The surface that this nanobody covers on FliW, a flagellar assembly factor from Nitrosomonadales, is made of strands and the loops beside them. One loop offers a nonpolar proline and phenylalanine, with acidic residues nearby, while another stretch offers polar side chains and backbone groups.

Target sequence: MKFTLTRFGSEVVDIDPQTVVSFPRGIAPFDKCTQYKLFHEEGKPSVFWLQSLDEADILFSVTDPSLLNLNYDVTLSEEEQALLEAEPGEELLLAVILYKNEMGVQANSRAPIILNINKRLGLQKTLQEIELQVSIKGS

Starting nanobody: QVQLVESGGGLVQAGGSLRLSCAASGFKVSEHIMAWYRQAPGKEREWVAAIMGGSNRTKYADSVKGRFTISRDNAKNTVYLQMNSLKPEDTAVYYCYVMYDGHYWGQGTQVTVSA

Computed backbone of the complex, before any changes:
Amino acid sequence: MKFTLTRFGSEVVDIDPQTVVSFPRGIAPFDKCTQYKLFHEEGKPSVFWLQSLDEADILFSVTDPSLLNLNYDVTLSEEEQALLEAEPGEELLLAVILYKNEMGVQANSRAPIILNINKRLGLQKTLQEIELQVSIKGS
Amino acid sequence: QVQLVESGGGLVQAGGSLRLSCAASGFKVSEHIMAWYRQAPGKEREWVAAIMGGSNRTKYADSVKGRFTISRDNAKNTVYLQMNSLKPEDTAVYYCYVMYDGHYWGQGTQVTVSA
Repeated sequence: MKFTLTRFGSEVVDIDPQTVVSFPRGIAPFDKCTQYKLFHEEGKPSVFWLQSLDEADILFSVTDPSLLNLNYDVTLSEEEQALLEAEPGEELLLAVILYKNEMGVQANSRAPIILNINKRLGLQKTLQEIELQVSIKGS
Repeated sequence: QVQLVESGGGLVQAGGSLRLSCAASGFKVSEHIMAWYRQAPGKEREWVAAIMGGSNRTKYADSVKGRFTISRDNAKNTVYLQMNSLKPEDTAVYYCYVMYDGHYWGQGTQVTVSA
């Protein structure tokens, strides 16, 4: 599948459909953009983009929250587990969206992205309270 | 504390116009993705329009493209939704939204479009 990236001067890339991650509920505020691809940002090994394949102008910069000393103790609901097709013992990955303000680069730390890489499924989970602490369970 | 307060809703005849306002506090509207959602009776809340942080780039749902315009006034820390050529199917509660360090929503303002 050919896709035009708008962030870097309209570069055309070939997307393997088998590498696309589906977000059944989208990534807010774009709830109808459900198909994404992770792209590596050259020169910044810890930063990736989640590029929408539904709307070329929509992308999110993301990073591994552990690199920001963000550790989550989050329990998925039955519905969230079903949306991710999560199985017992399956390792799920986390990402956080980056944004910039006057104090520099910040993270969307209360709405992490949860990825089941083996199933190519993703979910943005809203945290009702800050659950940011060092995880004793293996982070 | 992040707060969003919507205003400007009301009753309008089809073909008419309304301008919604969202007064924000606790963050700068210029630095974050701001959006409007709406929820009609018996339907799920849906995204309508967004304006990007750091720029004035805007995006619209297909159902409102060409009729609605999102904008912001950084000095007043306020986001607007100009709604033109209103149709009865635009009847909904309209919610202001920000992606700050999480998701934040206003209380909503009712828009009713009569035939």

Numbering is sequential along each chain and follows no antibody scheme. Every structure and outcome here is a computed prediction, not a laboratory measurement.

At the start, binder Ile33, Ala35, Tyr37, Trp47, Ala50, Met52 and Tyr97 gather around target Pro29 and Phe30. The binder's CDR2 pairs with target Glu55 and Asp57, CDR1 reaches target Asn101 and Glu102, and CDR3 lies along target Ser109 and Arg110.

## Step 1: E31D, Y100G and H103N

Binder Glu31 rests on target Asn101, near the like charge of Glu102. In CDR3, Tyr100 grazes target Tyr99 and Asn108, and His103 lies against target Ala111 and Thr126. With E31D, Y100G and H103N on the binder, predicted affinity rises greatly relative to the starting design, and all three edits are kept.

The Gly100 backbone and Asn103 now hydrogen-bond to target Asn108, and binder Asp101 gains a backbone hydrogen bond to target Tyr99. Asp31 keeps its contact without the close approach of like charges. Removing bulky rings probably lets CDR3 trade some packing for hydrogen bonds, though no single edit can be credited.

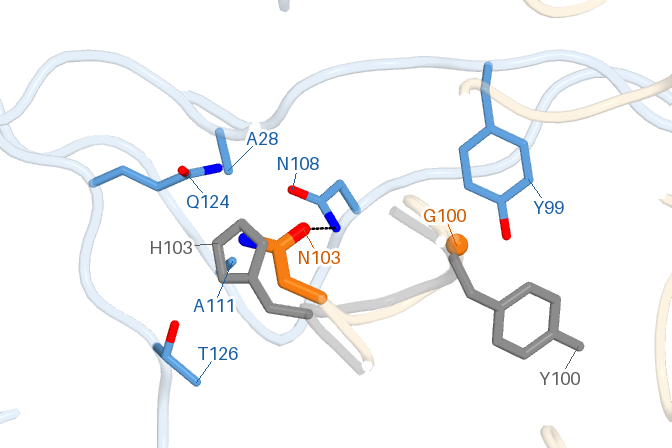
H103N and Y100G near target Tyr99, Asn108, Ala111 and Thr126, with old side chains gray, new ones orange and target residues blue. Throughout, dashed lines are the polar contacts of just the one model drawn; the text goes by what most predictions agree on, which may be fewer bonds.

## Step 2: A35V and D101H

Binder Ala35 touches target Pro29, while Asp101 makes backbone hydrogen bonds to target Tyr99, Ser109 and Arg110. Against the target, the A35V and D101H form is predicted to perform far worse than the best design so far.

The variant cannot be placed reliably on FliW. Valine may crowd the proline, or histidine may fit poorly beside the arginine.

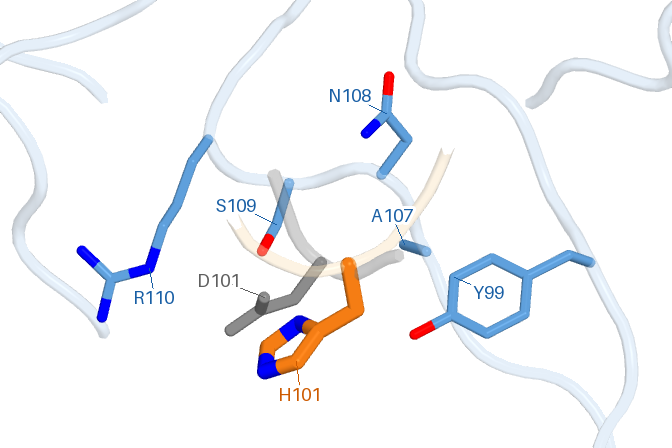
D101H, overlaid on the earlier design's pose, beside target Tyr99, Ser109 and Arg110.

## Step 3: K28R, D31T and G100P

Binder Lys28 forms a salt bridge with target Glu102, Asp31 contacts target Asn101, and Gly100 bonds to target Asn108. The computed verdict on K28R, D31T and G100P is sharply reduced binding.

No dependable arrangement emerges. Proline restricts the backbone and lacks an amide hydrogen, so it could disrupt CDR3, but the CDR1 edits may also contribute.

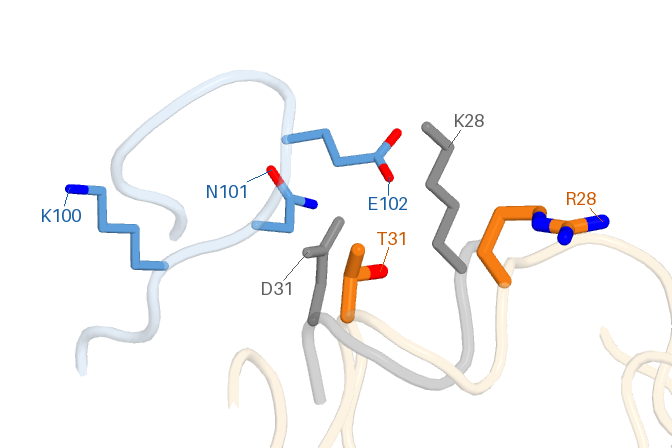
D31T and K28R near target Lys100, Asn101 and Glu102.

## Step 4: K28N and I33W

Binder Lys28 pairs with target Glu102, and Ile33, also in CDR1, lies against target Pro29. With K28N and I33W, expected affinity decreases relative to the best design so far.

Asn28 replaces the salt bridge with a hydrogen bond, and Trp33 reaches target Pro29, Phe30 and Phe60. However, binder Met52 loses target Phe30, and binder Asp31 now lies near target Glu102. The large ring may gain its contacts at a neighbour's expense.

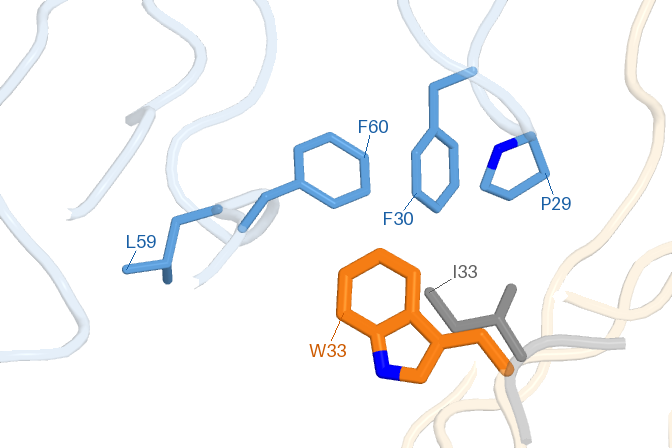
I33W beside target Pro29, Phe30 and Phe60.

## Step 5: A35L, R57D and G102S

Binder Ala35 meets target Pro29, Arg57 now sits near the like-charged target Arg7, and the Gly102 backbone bonds to target Asn108. The A35L, R57D and G102S form is modelled as performing much worse than the best design so far.

Its placement is uncertain. Leucine or serine could overfill a tight space, and the new aspartate could be repelled by target Asp57.

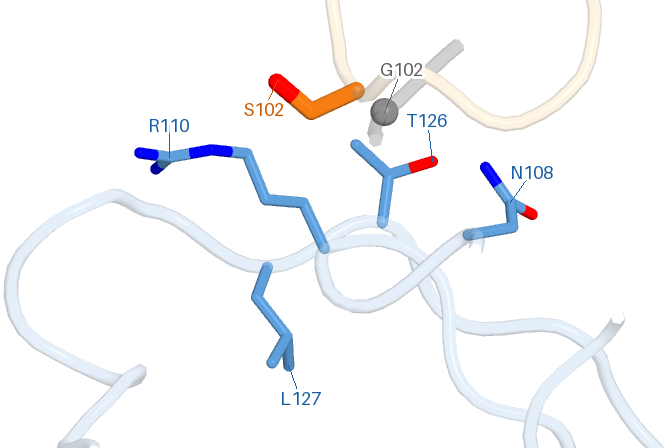
G102S, superimposed on the earlier design's pose, near target Asn108, Arg110 and Thr126.

## Step 6: I33L, K59Q and Y97I

Binder Ile33 touches target Pro29, Tyr97 covers target Ala28 and Pro29, and Lys59 forms salt bridges with target Glu55 and Asp57. The verdict on I33L, K59Q and Y97I is a large loss of predicted binding.

The complex is too uncertain to show new contacts. Glutamine removes a complementary charge and the other edits reshape the wall around the proline, and either effect could be costly.

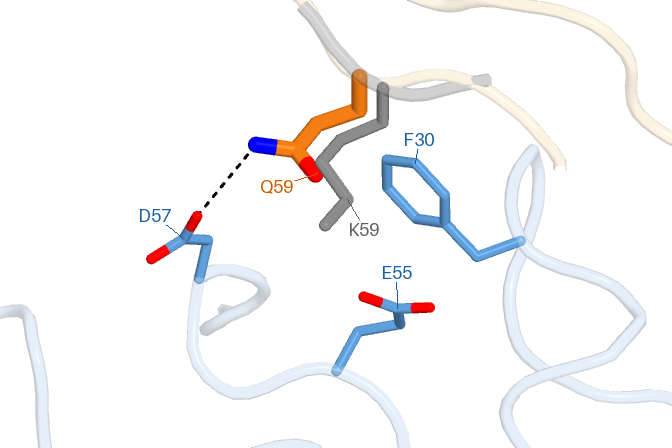
K59Q with target Phe30, Glu55 and Asp57.

## Step 7: D31R, M52Y and D101L

Binder Asp31 contacts target Asn101, Met52 leans on target Phe30, and Asp101 pairs with the target backbone at Ser109 and Arg110. With D31R, M52Y and D101L, computed affinity falls far below that of the best design so far.

No trustworthy binding geometry results. All three side chains grow, so crowding is plausible, as is a mismatch between leucine and its polar surroundings.

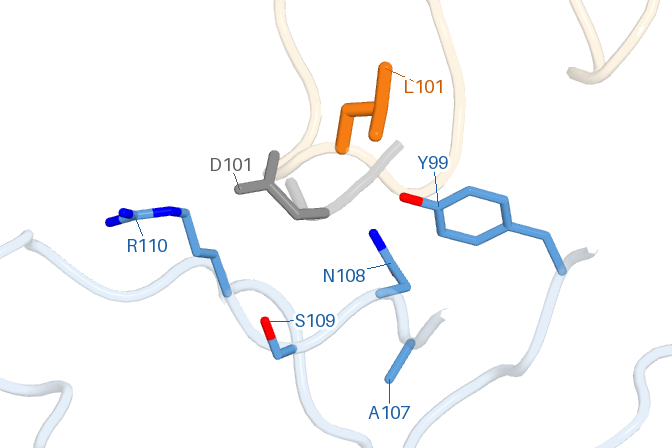
D101L, laid over the earlier design's pose, beside target Tyr99, Ser109 and Arg110.

## Step 8: S55T and R57I

In the binder's CDR2, Ser55 has no lasting target contact, and Arg57 lies near target Arg7. The S55T and R57I form is predicted to perform better than the best design so far, and both edits are carried forward.

Thr55 still has no steady partner, and Ile57 only brushes target Asp57. Relief of repulsion between the arginines seems a likelier cause than new packing, although the edits are not tested separately.

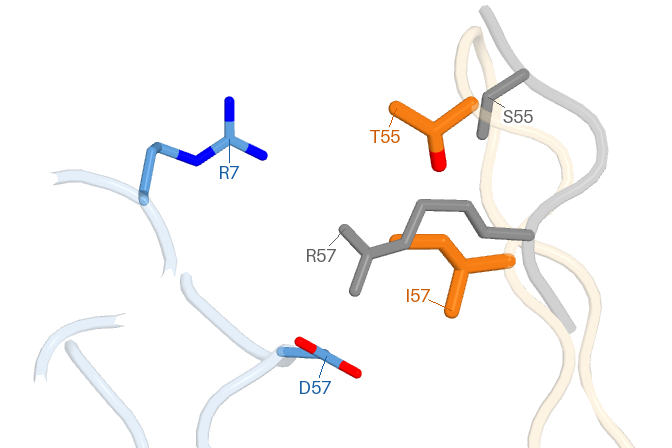
R57I and S55T with target Arg7 and Asp57.

## Step 9: D31T and Y97Q

Binder Asp31 rests on target Asn101, and Tyr97 on target Ala28 and Pro29. The modelled verdict on D31T and Y97Q is greatly reduced binding.

The nanobody finds no convincing position. Flexible, polar glutamine probably covers the proline less well than an aromatic ring, though a cost from threonine cannot be excluded.

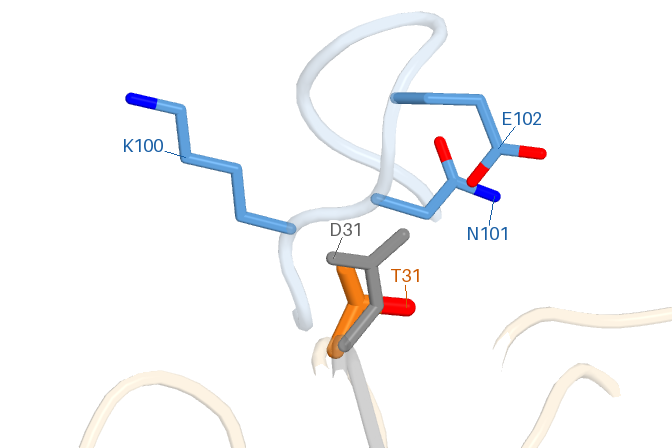
D31T beside target Lys100, Asn101 and Glu102.

## Step 10: A50L, M52L and G102E

Binder Ala50 and Met52 both touch target Phe30, while Gly102 bonds to target Asn108. With A50L, M52L and G102E, predicted affinity drops steeply relative to the best design so far.

Both leucines contact target Phe30, with Leu50 also reaching Pro29 and Leu52 reaching Ile58, but binder Trp47 loses the phenylalanine. Glu102 lies against target Arg110 without the former backbone bond, and binder Asp101 loses a salt bridge it had with that arginine. The larger residues at 50 and 102 appear to displace useful interactions.

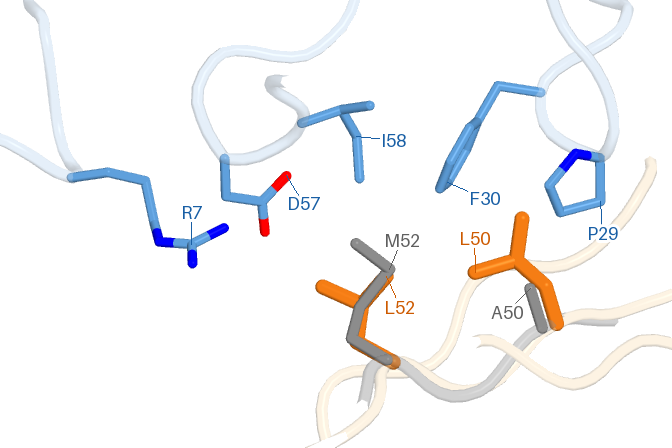
M52L and A50L around target Pro29, Phe30 and Ile58.

## Step 11: K28T, S30Y and M52L

Binder Lys28 pairs with target Glu102, Ser30 has no consistent contact, and Met52 touches target Phe30. The K28T, S30Y and M52L form is expected to perform better than the best design so far, and it takes that place.

Leu52 keeps the phenylalanine contact, and binder Ile57 settles against target Asp57. Neither Thr28 nor Tyr30 steadily engages FliW, so the contacts do not clearly explain the gain. Leucine's acceptance at 52 suggests that the previous loss owes more to A50L or G102E.

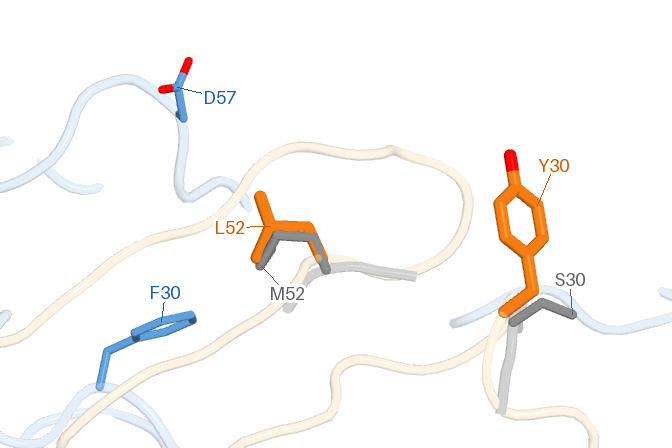
M52L and S30Y, with target Phe30 and Asp57.

## Step 12: D31R and G100E

Binder Asp31 touches target Asn101, and the Gly100 backbone bonds to target Asn108. The verdict on D31R and G100E is much weaker predicted binding.

Both contacts survive. Glu100 adds a hydrogen bond to target Tyr99, binder Thr28 adds one to target Glu102, and binder Met99 reaches target Phe60 and Asn108. These gains leave the loss unexplained, though partly burying long, charged side chains may carry a cost.

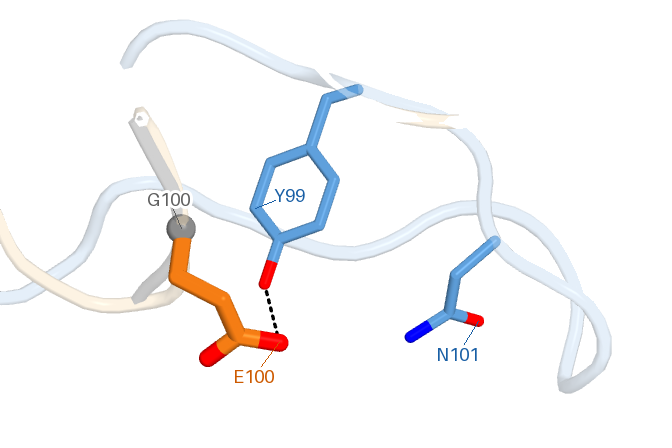
G100E near target Tyr99 and Asn101.

## Step 13: L52Y, G100P and G102V

Binder Leu52 lies on target Phe30, while Gly100 and Gly102 make backbone hydrogen bonds to target Asn108. The L52Y, G100P and G102V form is computed to perform far worse than the best design so far.

Its binding geometry is unresolved. Proline and branched valine may deny CDR3 the shape those bonds require, and tyrosine may crowd the phenylalanine.

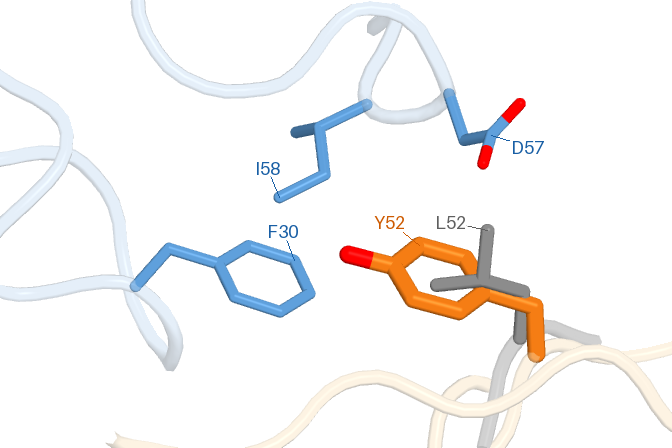
L52Y, overlaid on the earlier design's pose, near target Phe30, Asp57 and Ile58.

## Step 14: D31G, G100N and D101S

Binder Asp31 contacts target Asn101, Gly100 bonds to target Asn108, and Asp101 supplements its backbone bonds with a salt bridge to target Arg110. The predicted verdict on D31G, G100N and D101S is essentially unchanged binding, and the edits are not kept.

Ser101 loses the salt bridge but preserves the backbone bonds. Asn100 keeps its own and adds a hydrogen bond to target Tyr99. Gly31 only skims the surface, while binder Thr28 and His32 gain hydrogen bonds to target Glu102 and Asn101, respectively. Backbone pairing may matter more than charge here, or the new bonds may compensate.

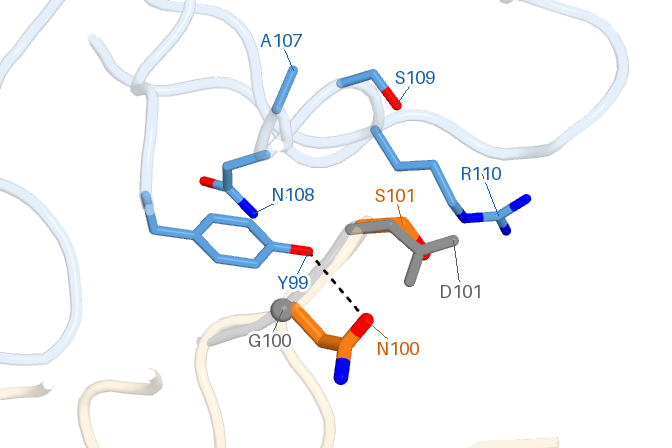
D101S and G100N beside target Tyr99, Asn108, Ser109 and Arg110.

## Step 15: A35P, K59R and Y104N

Binder Ala35 touches target Pro29, Lys59 pairs with target Glu55 and Asp57, and Tyr104 in CDR3 grazes target Arg110. With A35P, K59R and Y104N, modelled affinity decreases greatly relative to the best design so far.

No reliable complex is obtained. Since arginine preserves the charge, distortion of the binder's strand by proline is a plausible cause, but it is not isolated.

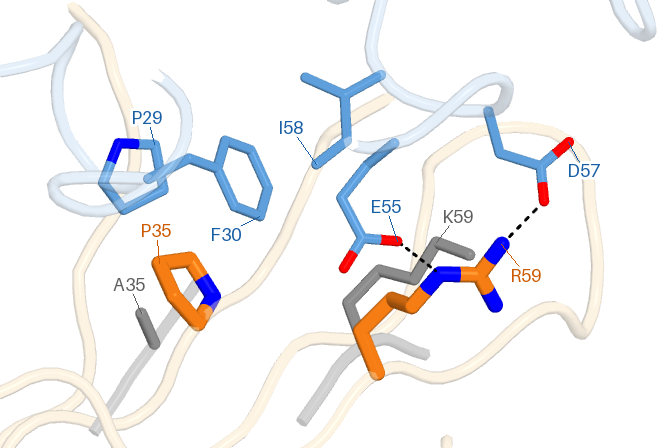
K59R and A35P with target Pro29, Phe30, Glu55 and Asp57.

## The resulting interface

The overall best design comes from step 11 and carries K28T, S30Y, E31D, M52L, S55T, R57I, Y100G and H103N. It is predicted to bind far better than the start, with a confidently modelled interface.

Final nanobody: QVQLVESGGGLVQAGGSLRLSCAASGFTVYDHIMAWYRQAPGKEREWVAAILGGTNITKYADSVKGRFTISRDNAKNTVYLQMNSLKPEDTAVYYCYVMGDGNYWGQGTQVTVSA

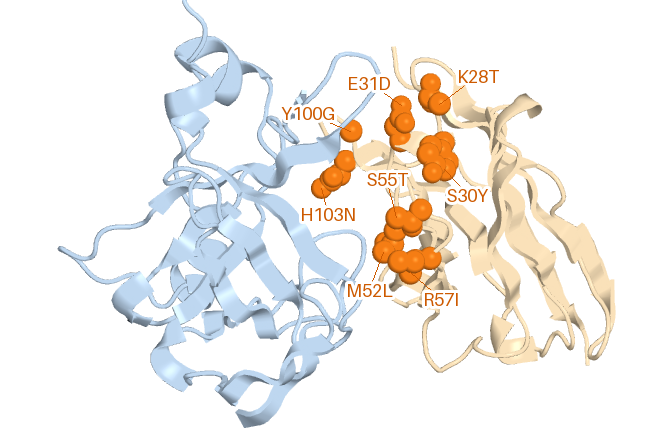
The whole final complex, with the target pale blue, the binder pale orange and side chains that differ from the start as orange spheres.

Because every step combines edits, preferences at single positions remain inferences. Around target Pro29 and Phe30, the predictions favor a snug nonpolar pocket, with small alanines at binder positions 35 and 50, medium aliphatic residues at 33 and 52, and aromatic Tyr97 beside the unedited Tyr37 and Trp47. Next to it, they favor binder Lys59 facing target Glu55 and Asp57, and an uncharged residue at binder position 57.

Along target Tyr99 and Asn108 to Arg110, they favor compact CDR3 residues that preserve backbone hydrogen bonds: glycine at 100 and 102, aspartate at 101 and asparagine at 103. Asn100 and Ser101 are tolerated in combination with Gly31, and the salt bridge from binder position 28 appears dispensable. The predictions disfavor designs that add bulk to the pocket or at binder positions 101 and 102, place proline at 35 or 100, put long charged side chains at 31 and 100, or remove the ring at 97.